# Minibinder substitutions against copper resistance protein NlpE

The target was copper resistance protein NlpE from Uruburuella suis.

Target sequence: MFKFPALAAACLLAACTAAPAATGAPQADIAQADMAAPAWAGTYAGTLPCADCEGIQIRLTLQPDLHYTLSQTYLRAGGNRSASVNGQFYWTDEGQTVQLDNYADARQFQIGPGFAQAFRLDGSPSGNDARYRLQKIH

Starting binder, 66 residues: QSLYRIVRGLMRQLPGNAPPEVMRLIAELYRLIRKLAANGEADPEEIERLMEELKKAVEEFKAAAQ

A model of the two together, with the target as the first chain:
């Protein structure tokens, strides 16, 4: 009977394989990993080209729970105008592109190390155009 | 009009949060348009078919939200 303490330890290992939530270590690790901030989460900022103004100051905040905030300030000589929207976003292109929901007109951003490359307002890719690159500030 | 302006017009007609199916269709359309523009590999008829699917999905969502 006690000869099965090694099998009991193997059963604990089997319990870990059968249910990662079986004992404290696997379940605690999953919960901690789920709460960890991914590298892409944070606030990205830059100034985009504007056809009818001096520029668009933009801040995009991506949260680990797939919520975003998009804040824009249109720079105008006669007075700046600001707007803010929030909603949910989706990963596309095998996890390389963020697509905002309909409240932000399905705008897309390619996410890289410490930056977000905004697509042009016509939906085309901006490549490496520095004017469309948002830097991660948080 | 560019594809983006058409998509934006459709999104602004929605009475609430777009269903995930609508958002997936938009993502696929954008991917195909970029592929076509980059090297001509995307099928223009597939893009048109997805656009019609998107318009249909938008109309169905609007009707269901009534």
């Amino acid at each position: 009977m006690f000869k099965f303490p090694a099998l009991a330890a193997a059963c604990l290992l089997a319990a870990c394989t059968a249910a990662p939530a079986a004992t404290g270590a696997p379940q605690a690790d999953i919960a901690q990993a789920d709460m960890a901030a991914p590298a892409w989460a944070g606030t990205y900022a830059g100034t985009l080209p504007c056809a009818d103004c001096e520029g668009i100051q933009i801040r995009l905040t991506l949260q680990p729970d797939l919520h975003y905030t998009l804040s824009q300030t249109y720079l105008r000589a006669g007075g700046n105008r600001s707007a803010s929207v929030n909603g949910q976003f989706y990963w596309t292109d095998e996890g390389q592109t963020v697509q905002l929901d309909n409240y932000a007109d399905a705008r897309q951003f390619q996410i890289g190390p410490g930056f977000a490359q905004a697509f042009r307002l016509d939906g085309s890719p901006s490549g490496n155009d520095a004017r469309y690159r948002l830097q991660k500030i948080h | 009009q560019s594809l983006y302006r058409i998509v934006r017009g459709l999104m602004r007609q929605l009475p609430g949060n777009a269903p995930p199916e609508v958002m997936r269709l938009i993502a696929e359309l954008y991917r195909l348009i970029r592929k076509l523009a980059a090297n001509g590999e995307a099928d223009p008829e597939e893009i048109e078919r997805l656009m019609e699917e998107l318009k249909k999905a938008v109309e169905e969502f609007k009707a269901a939200a009534q």

All structures and outcomes here are predictions from a structural model, unverified by experiment.

## S2P + R12K + R34E

Binder S2 had no lasting target contact. R12 formed a salt bridge with target D105, while R34, on helix 2, paired with target D93, hydrogen-bonded to Q108 and lay against F119 and P125.

Judged against the starting design, the first incumbent, the predicted effect on binding was a large reduction. The model could not place the candidate reliably. A carboxylate near target D93 may have been repelled, though the substitutions were not separated.

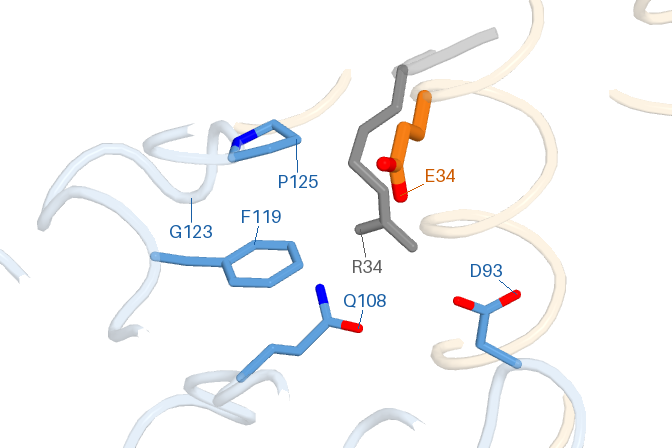
R34E near target D93, Q108, F119 and P125, with the old side chain gray, the new one orange and target residues blue. Dashes in these pictures mark polar contacts in a single prediction; a bond that most other predictions lack is treated as absent in the text.

## Y4F + N17D + R34Q

Y4, on helix 1, rested against target D122 and G123. Loop residue N17 hydrogen-bonded to target Y103, and R34 held its salt bridge to target D93.

Predicted binding deteriorated sharply versus the incumbent, and no dependable complex emerged. Glutamine cannot form that salt bridge, but the lost hydroxyl at 4 or new charge at 17 could also have mattered.

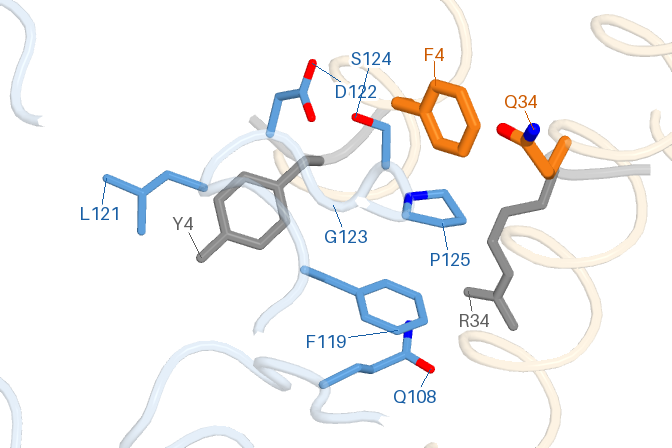
R34Q and Y4F beside target Q108, F119, D122, G123 and P125.

## R8V + R31K + R34W

R8 leaned on target D105, R31 grazed target D93, and R34 reached target D93, Q108, F119 and P125.

Swapped into the incumbent, these substitutions greatly impaired modelled binding, leaving the docking uncertain. Tryptophan offers hydrophobic surface but lacks arginine's charge and flexibility, one possible explanation among the three changes.

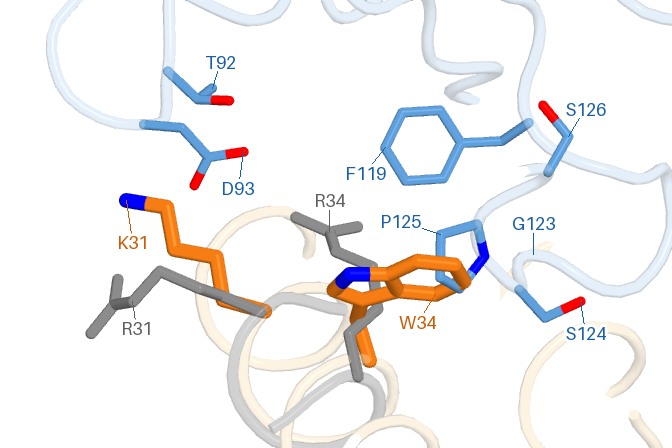
R34W and R31K, overlaid on the incumbent's pose, near target T92, D93, F119 and P125.

## M23Y

M23, on helix 2, nestled among target Y90, Q99, D101 and A106, with a backbone hydrogen bond to Q99.

Predicted binding with M23Y worsened greatly, and the binder found no convincing position. Methionine's slim, flexible chain probably fitted this site in a way that a rigid aromatic ring could not.

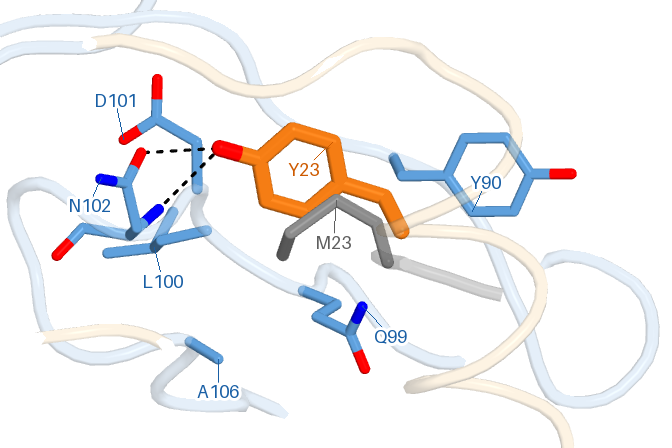
M23Y among target Y90, Q99, D101 and A106.

## Y4F + Y30K + R34E

Y4 touched target D122 and G123. On helix 2, Y30 lay against target Q108, to which R34 hydrogen-bonded while pairing with D93.

All told, this candidate was predicted to bind much more weakly, with no trustworthy pose. Removing the ring at 30 and reversing the charge at 34 could each have disrupted the patch around target Q108.

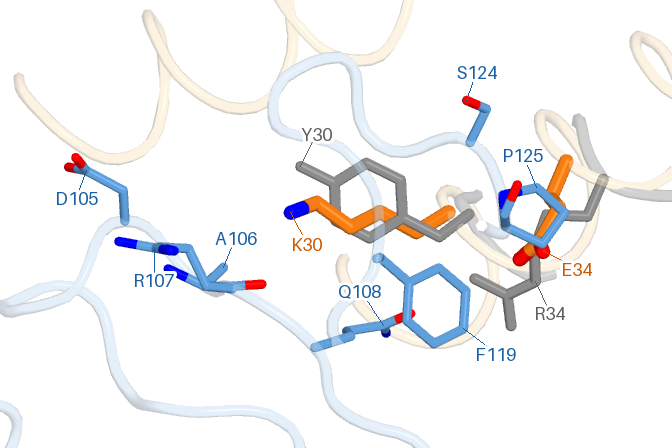
R34E and Y30K, overlaid on the incumbent's pose, near target D105, Q108, F119 and P125.

## A18E + Y30H + R31Y

Loop residue A18 sat against target N102 and made a backbone hydrogen bond to it. Y30 contacted target Q108, and R31 skimmed target D93.

According to the model, the combination likely diminished binding severely. No arrangement was well supported. Glutamate may have crowded the loop's approach to target N102, although either ring substitution could have contributed.

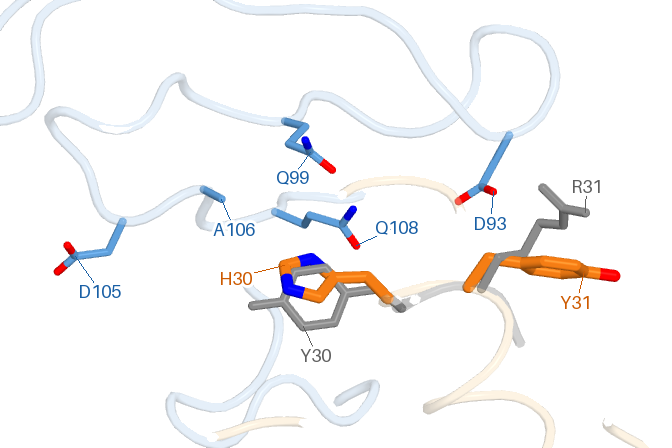
Y30H and R31Y, overlaid on the incumbent's pose, near target D93, D105 and Q108.

## Y4K + M23N + A27T

Y4 met target D122 and G123, M23 occupied the site beside target Y90 and Q99, and A27, a helical turn along, faced target T92.

The computed effect on binding was a large reduction from the incumbent, without a credible complex. Shorter, polar asparagine probably filled methionine's site poorly, and branched threonine may have needed too much room. Neither was tested alone.

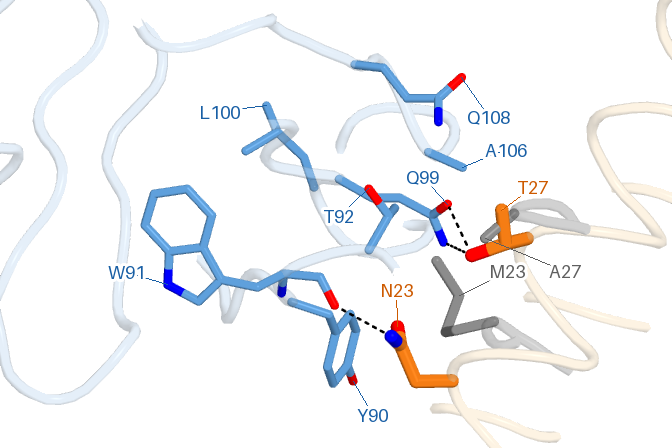
M23N and A27T against target Y90, T92, Q99 and A106.

## R31N

R31, on helix 2, made only marginal contact with target D93.

Modelled binding deteriorated versus the incumbent, plainly but not drastically. N31 still brushed target D93. Elsewhere, binder Y4 shifted from target D122 toward S124 and P125, and R8 lost target D105. Removing a positive charge near an aspartate may have cost some attraction, but the local contacts did not explain the decline.

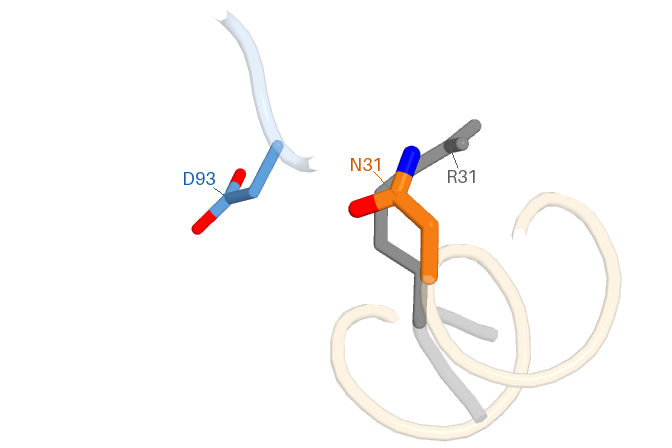
R31N beside target D93.

## A18K

A18 held the binder's loop against target N102 through close contact and a backbone hydrogen bond.

Placed in the incumbent, A18K was predicted to impair binding heavily, and the pose became unreliable. Since the candidate carrying negatively charged glutamate here had also fared badly, side-chain size seemed a likelier cause than charge.

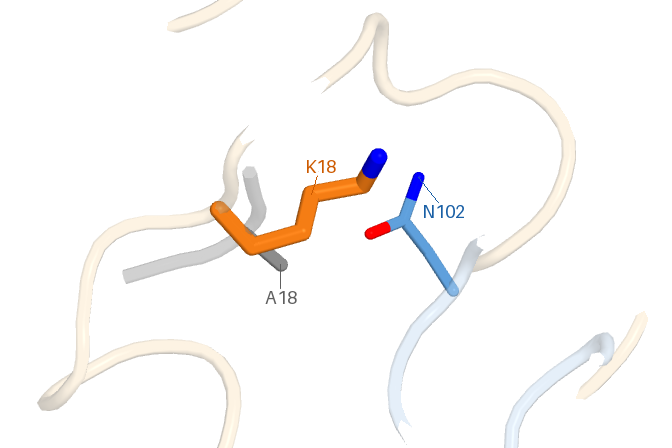
A18K beside target N102.

## A27I

The small methyl group of A27 lay against T92, on a target strand.

Computed binding with A27I worsened markedly, and the model settled on no clear complex. Bulky, branched isoleucine probably held helix 2 away from the strand, consistent with the earlier candidate carrying threonine here.

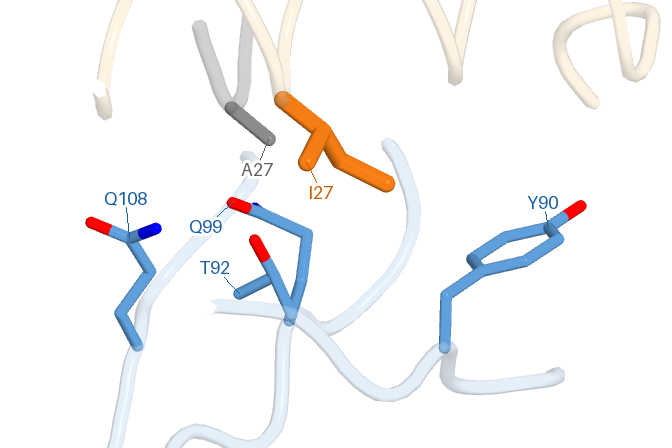
A27I near target Y90, T92, Q99 and Q108.

## P20K

P20, at the start of helix 2, had no persistent contact with the target.

Overall, the P20K candidate was predicted to bind much more strongly, and it became the incumbent. K20 lay against target Y90. Binder M11 gained a backbone hydrogen bond to target N102, Y4 moved from target D122 to S124, R8 moved from target D105 to D122, and L14 lost its side-on contact with target N102.

Lysine's long aliphatic stem and terminal charge both suit an aromatic ring, which may explain the gain. Removing proline could also have let the neighboring loop settle differently.

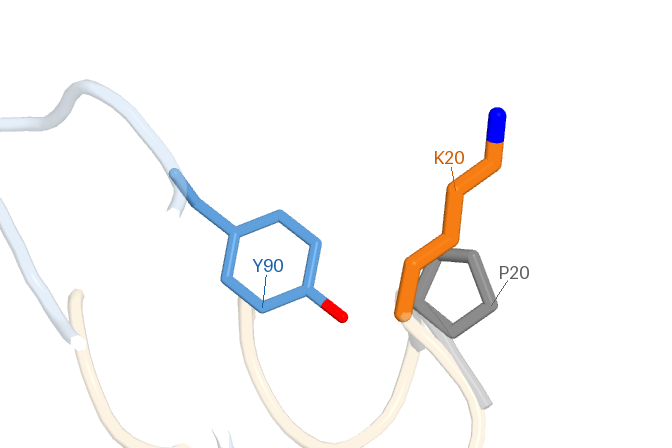
P20K beside target Y90.

## R5E + M11I + N17P

R5 had no regular target contact. M11, on helix 1, touched target D105 and A106 and made a backbone hydrogen bond to N102. N17 now simply rested against target Y103.

The model suggested that these substitutions likely enhanced binding, and all three were carried forward. E5 stayed clear of the target, I11 contacted target N102 and D105, and P17 lay against target Y103. Binder Y4 returned to target D122 and R8 to target D105, while L14 exchanged a backbone hydrogen bond to target N102 for close contact with it.

Proline may have stiffened the loop while presenting a nonpolar face to the tyrosine, but no single substitution could be credited.

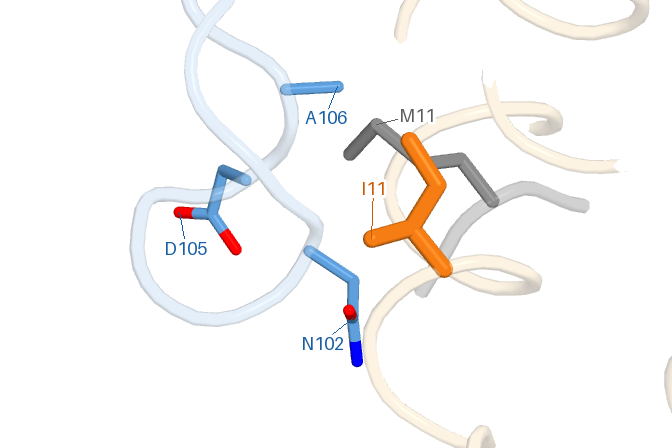
M11I near target N102, D105 and A106.

## R8L + R24M + E60A

R8 touched target D105 and hydrogen-bonded to the backbone of L121. Neither R24, on helix 2, nor E60, on helix 3, engaged the target consistently.

Against the incumbent, the predicted effect on binding was an improvement, and this candidate replaced it. L8 kept the contact with target D105 without the hydrogen bond, M24 reached target Y90, and A60 remained off the interface. Binder M23 added contact with target N102 and regained its backbone hydrogen bond to Q99.

Extra nonpolar coverage of target Y90 was a plausible benefit, though M24 was never tested separately.

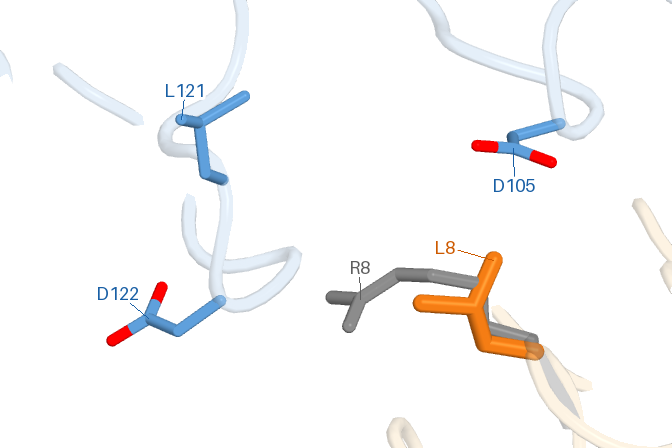
R8L near target D105, L121 and D122.

## K20F

K20 extended along target Y90 from the start of helix 2.

Predicted binding fell steeply versus the incumbent, and the binder's placement became doubtful. Two aromatic rings can stack, but only in a suitable geometry. Given that proline also fared worse than lysine, this position appeared to need reach and flexibility, and perhaps positive charge.

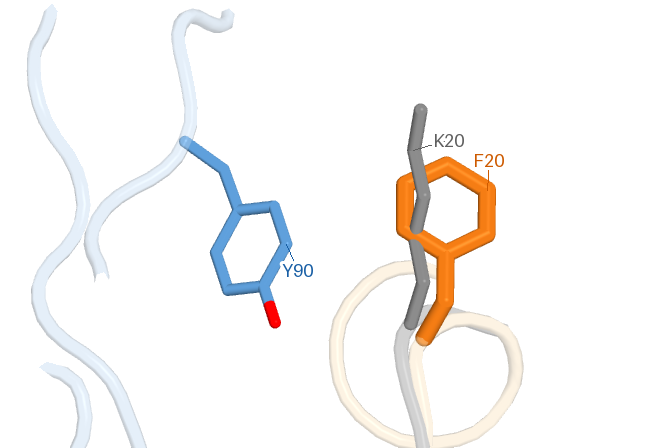
K20F, overlaid on the incumbent's pose, beside target Y90.

## P17N + M23Y + Y30F

P17 rested on target Y103, and M23 sat among target Y90, Q99, D101, N102 and A106. Y30 now hydrogen-bonded to the backbone of target D105 and touched A106 and Q108.

Introduced into the incumbent, these changes severely impaired computed binding and gave no reliable docking. M23Y had been damaging alone and may have sufficed here. Phenylalanine also lacks the hydroxyl available for hydrogen bonding at 30.

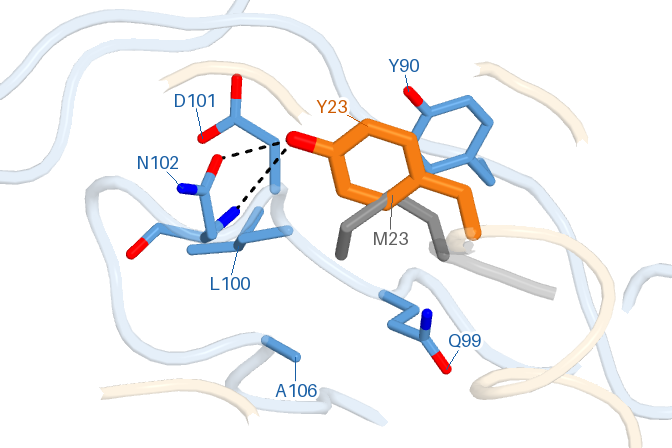
M23Y among target Y90, Q99, D101, N102 and A106.

## M23S + Y30F + R34N

M23 filled its site beside target Y90, and Y30 bonded to the backbone of target D105. R34 hydrogen-bonded to target Q108 and the G123 backbone while lying against F119 and P125.

Modelled binding with this set worsened greatly, with no well-defined complex. Serine and asparagine were probably too short to replace the contacts at 23 and 34, and the tyrosine hydroxyl was lost too, so the cause remained unresolved.

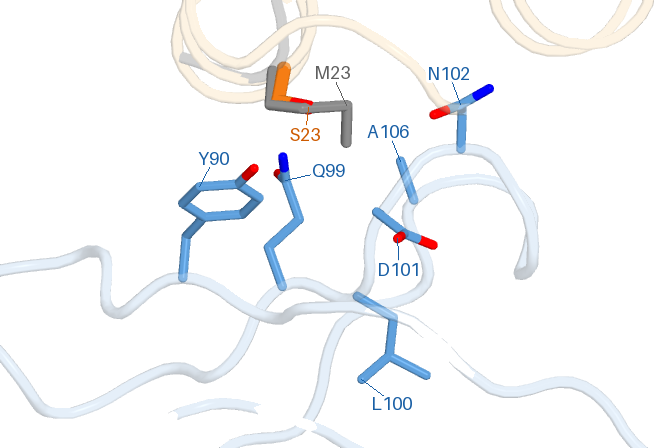
M23S, overlaid on the incumbent's pose, among target Y90, Q99, N102 and A106.

## L8E + A18G + R34W

L8 touched target D105, A18 met target N102, and R34 spanned target Q108, F119, G123 and P125.

Taken together, the candidate was expected to bind far more weakly, and could not be positioned with confidence. Glutamate may have repelled target D105, glycine may have loosened the loop, and tryptophan could hardly reproduce arginine's hydrogen bonds.

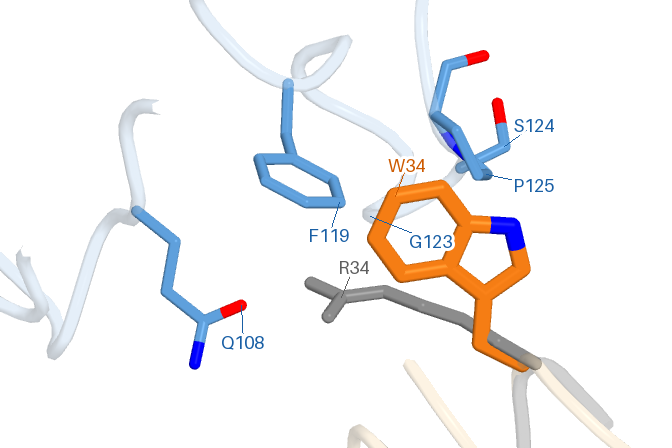
R34W, overlaid on the incumbent's pose, near target Q108, F119, G123 and P125.

## The final design

The best design carried R5E + R8L + M11I + N17P + P20K + R24M + E60A. It was predicted to bind far better than the starting binder, with a confidently modelled interface.

Final sequence: QSLYEIVLGLIRQLPGPAPKEVMMLIAELYRLIRKLAANGEADPEEIERLMEELKKAVEAFKAAAQ

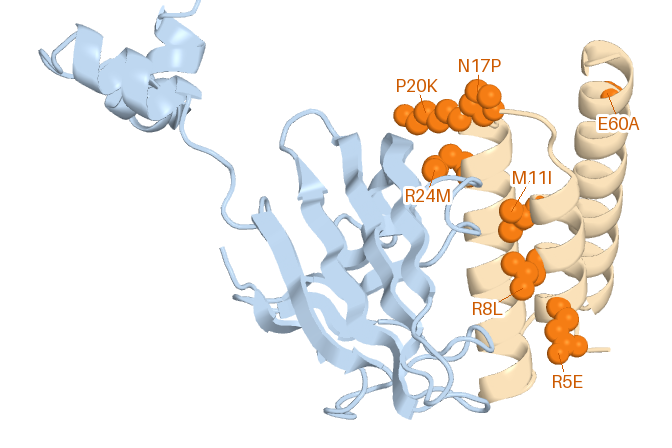
The final complex, with the target pale blue, the binder pale orange and side chains that differ from the start as orange spheres.

## What the predictions favored against NlpE

Along binder helix 2, the predictions favored long, flexible side chains around target Y90: lysine at 20, methionine at 23 and, less certainly, methionine at 24. Position 27 appeared to need a small residue such as alanine. Y30 and R34 combined close contact with hydrogen bonds around target Q108, and every candidate replacing either fared badly, though always alongside other substitutions.

In the binder's loop, the model favored compact residues, with G16 and A18 making backbone hydrogen bonds to target N102, L14 beside them, and P17 against target Y103. On helix 1, Y4 covered target D122 and G123, while aliphatic L8 and I11 joined the R12 salt bridge around target D105.

The clearest changes to avoid, each unfavorable alone in the predictions, were tyrosine at 23, phenylalanine at 20, lysine at 18, isoleucine at 27 and, more mildly, asparagine at 31. Combined substitutions also argued, less directly, against short polar residues at 23 and acidic residues facing the target's aspartates.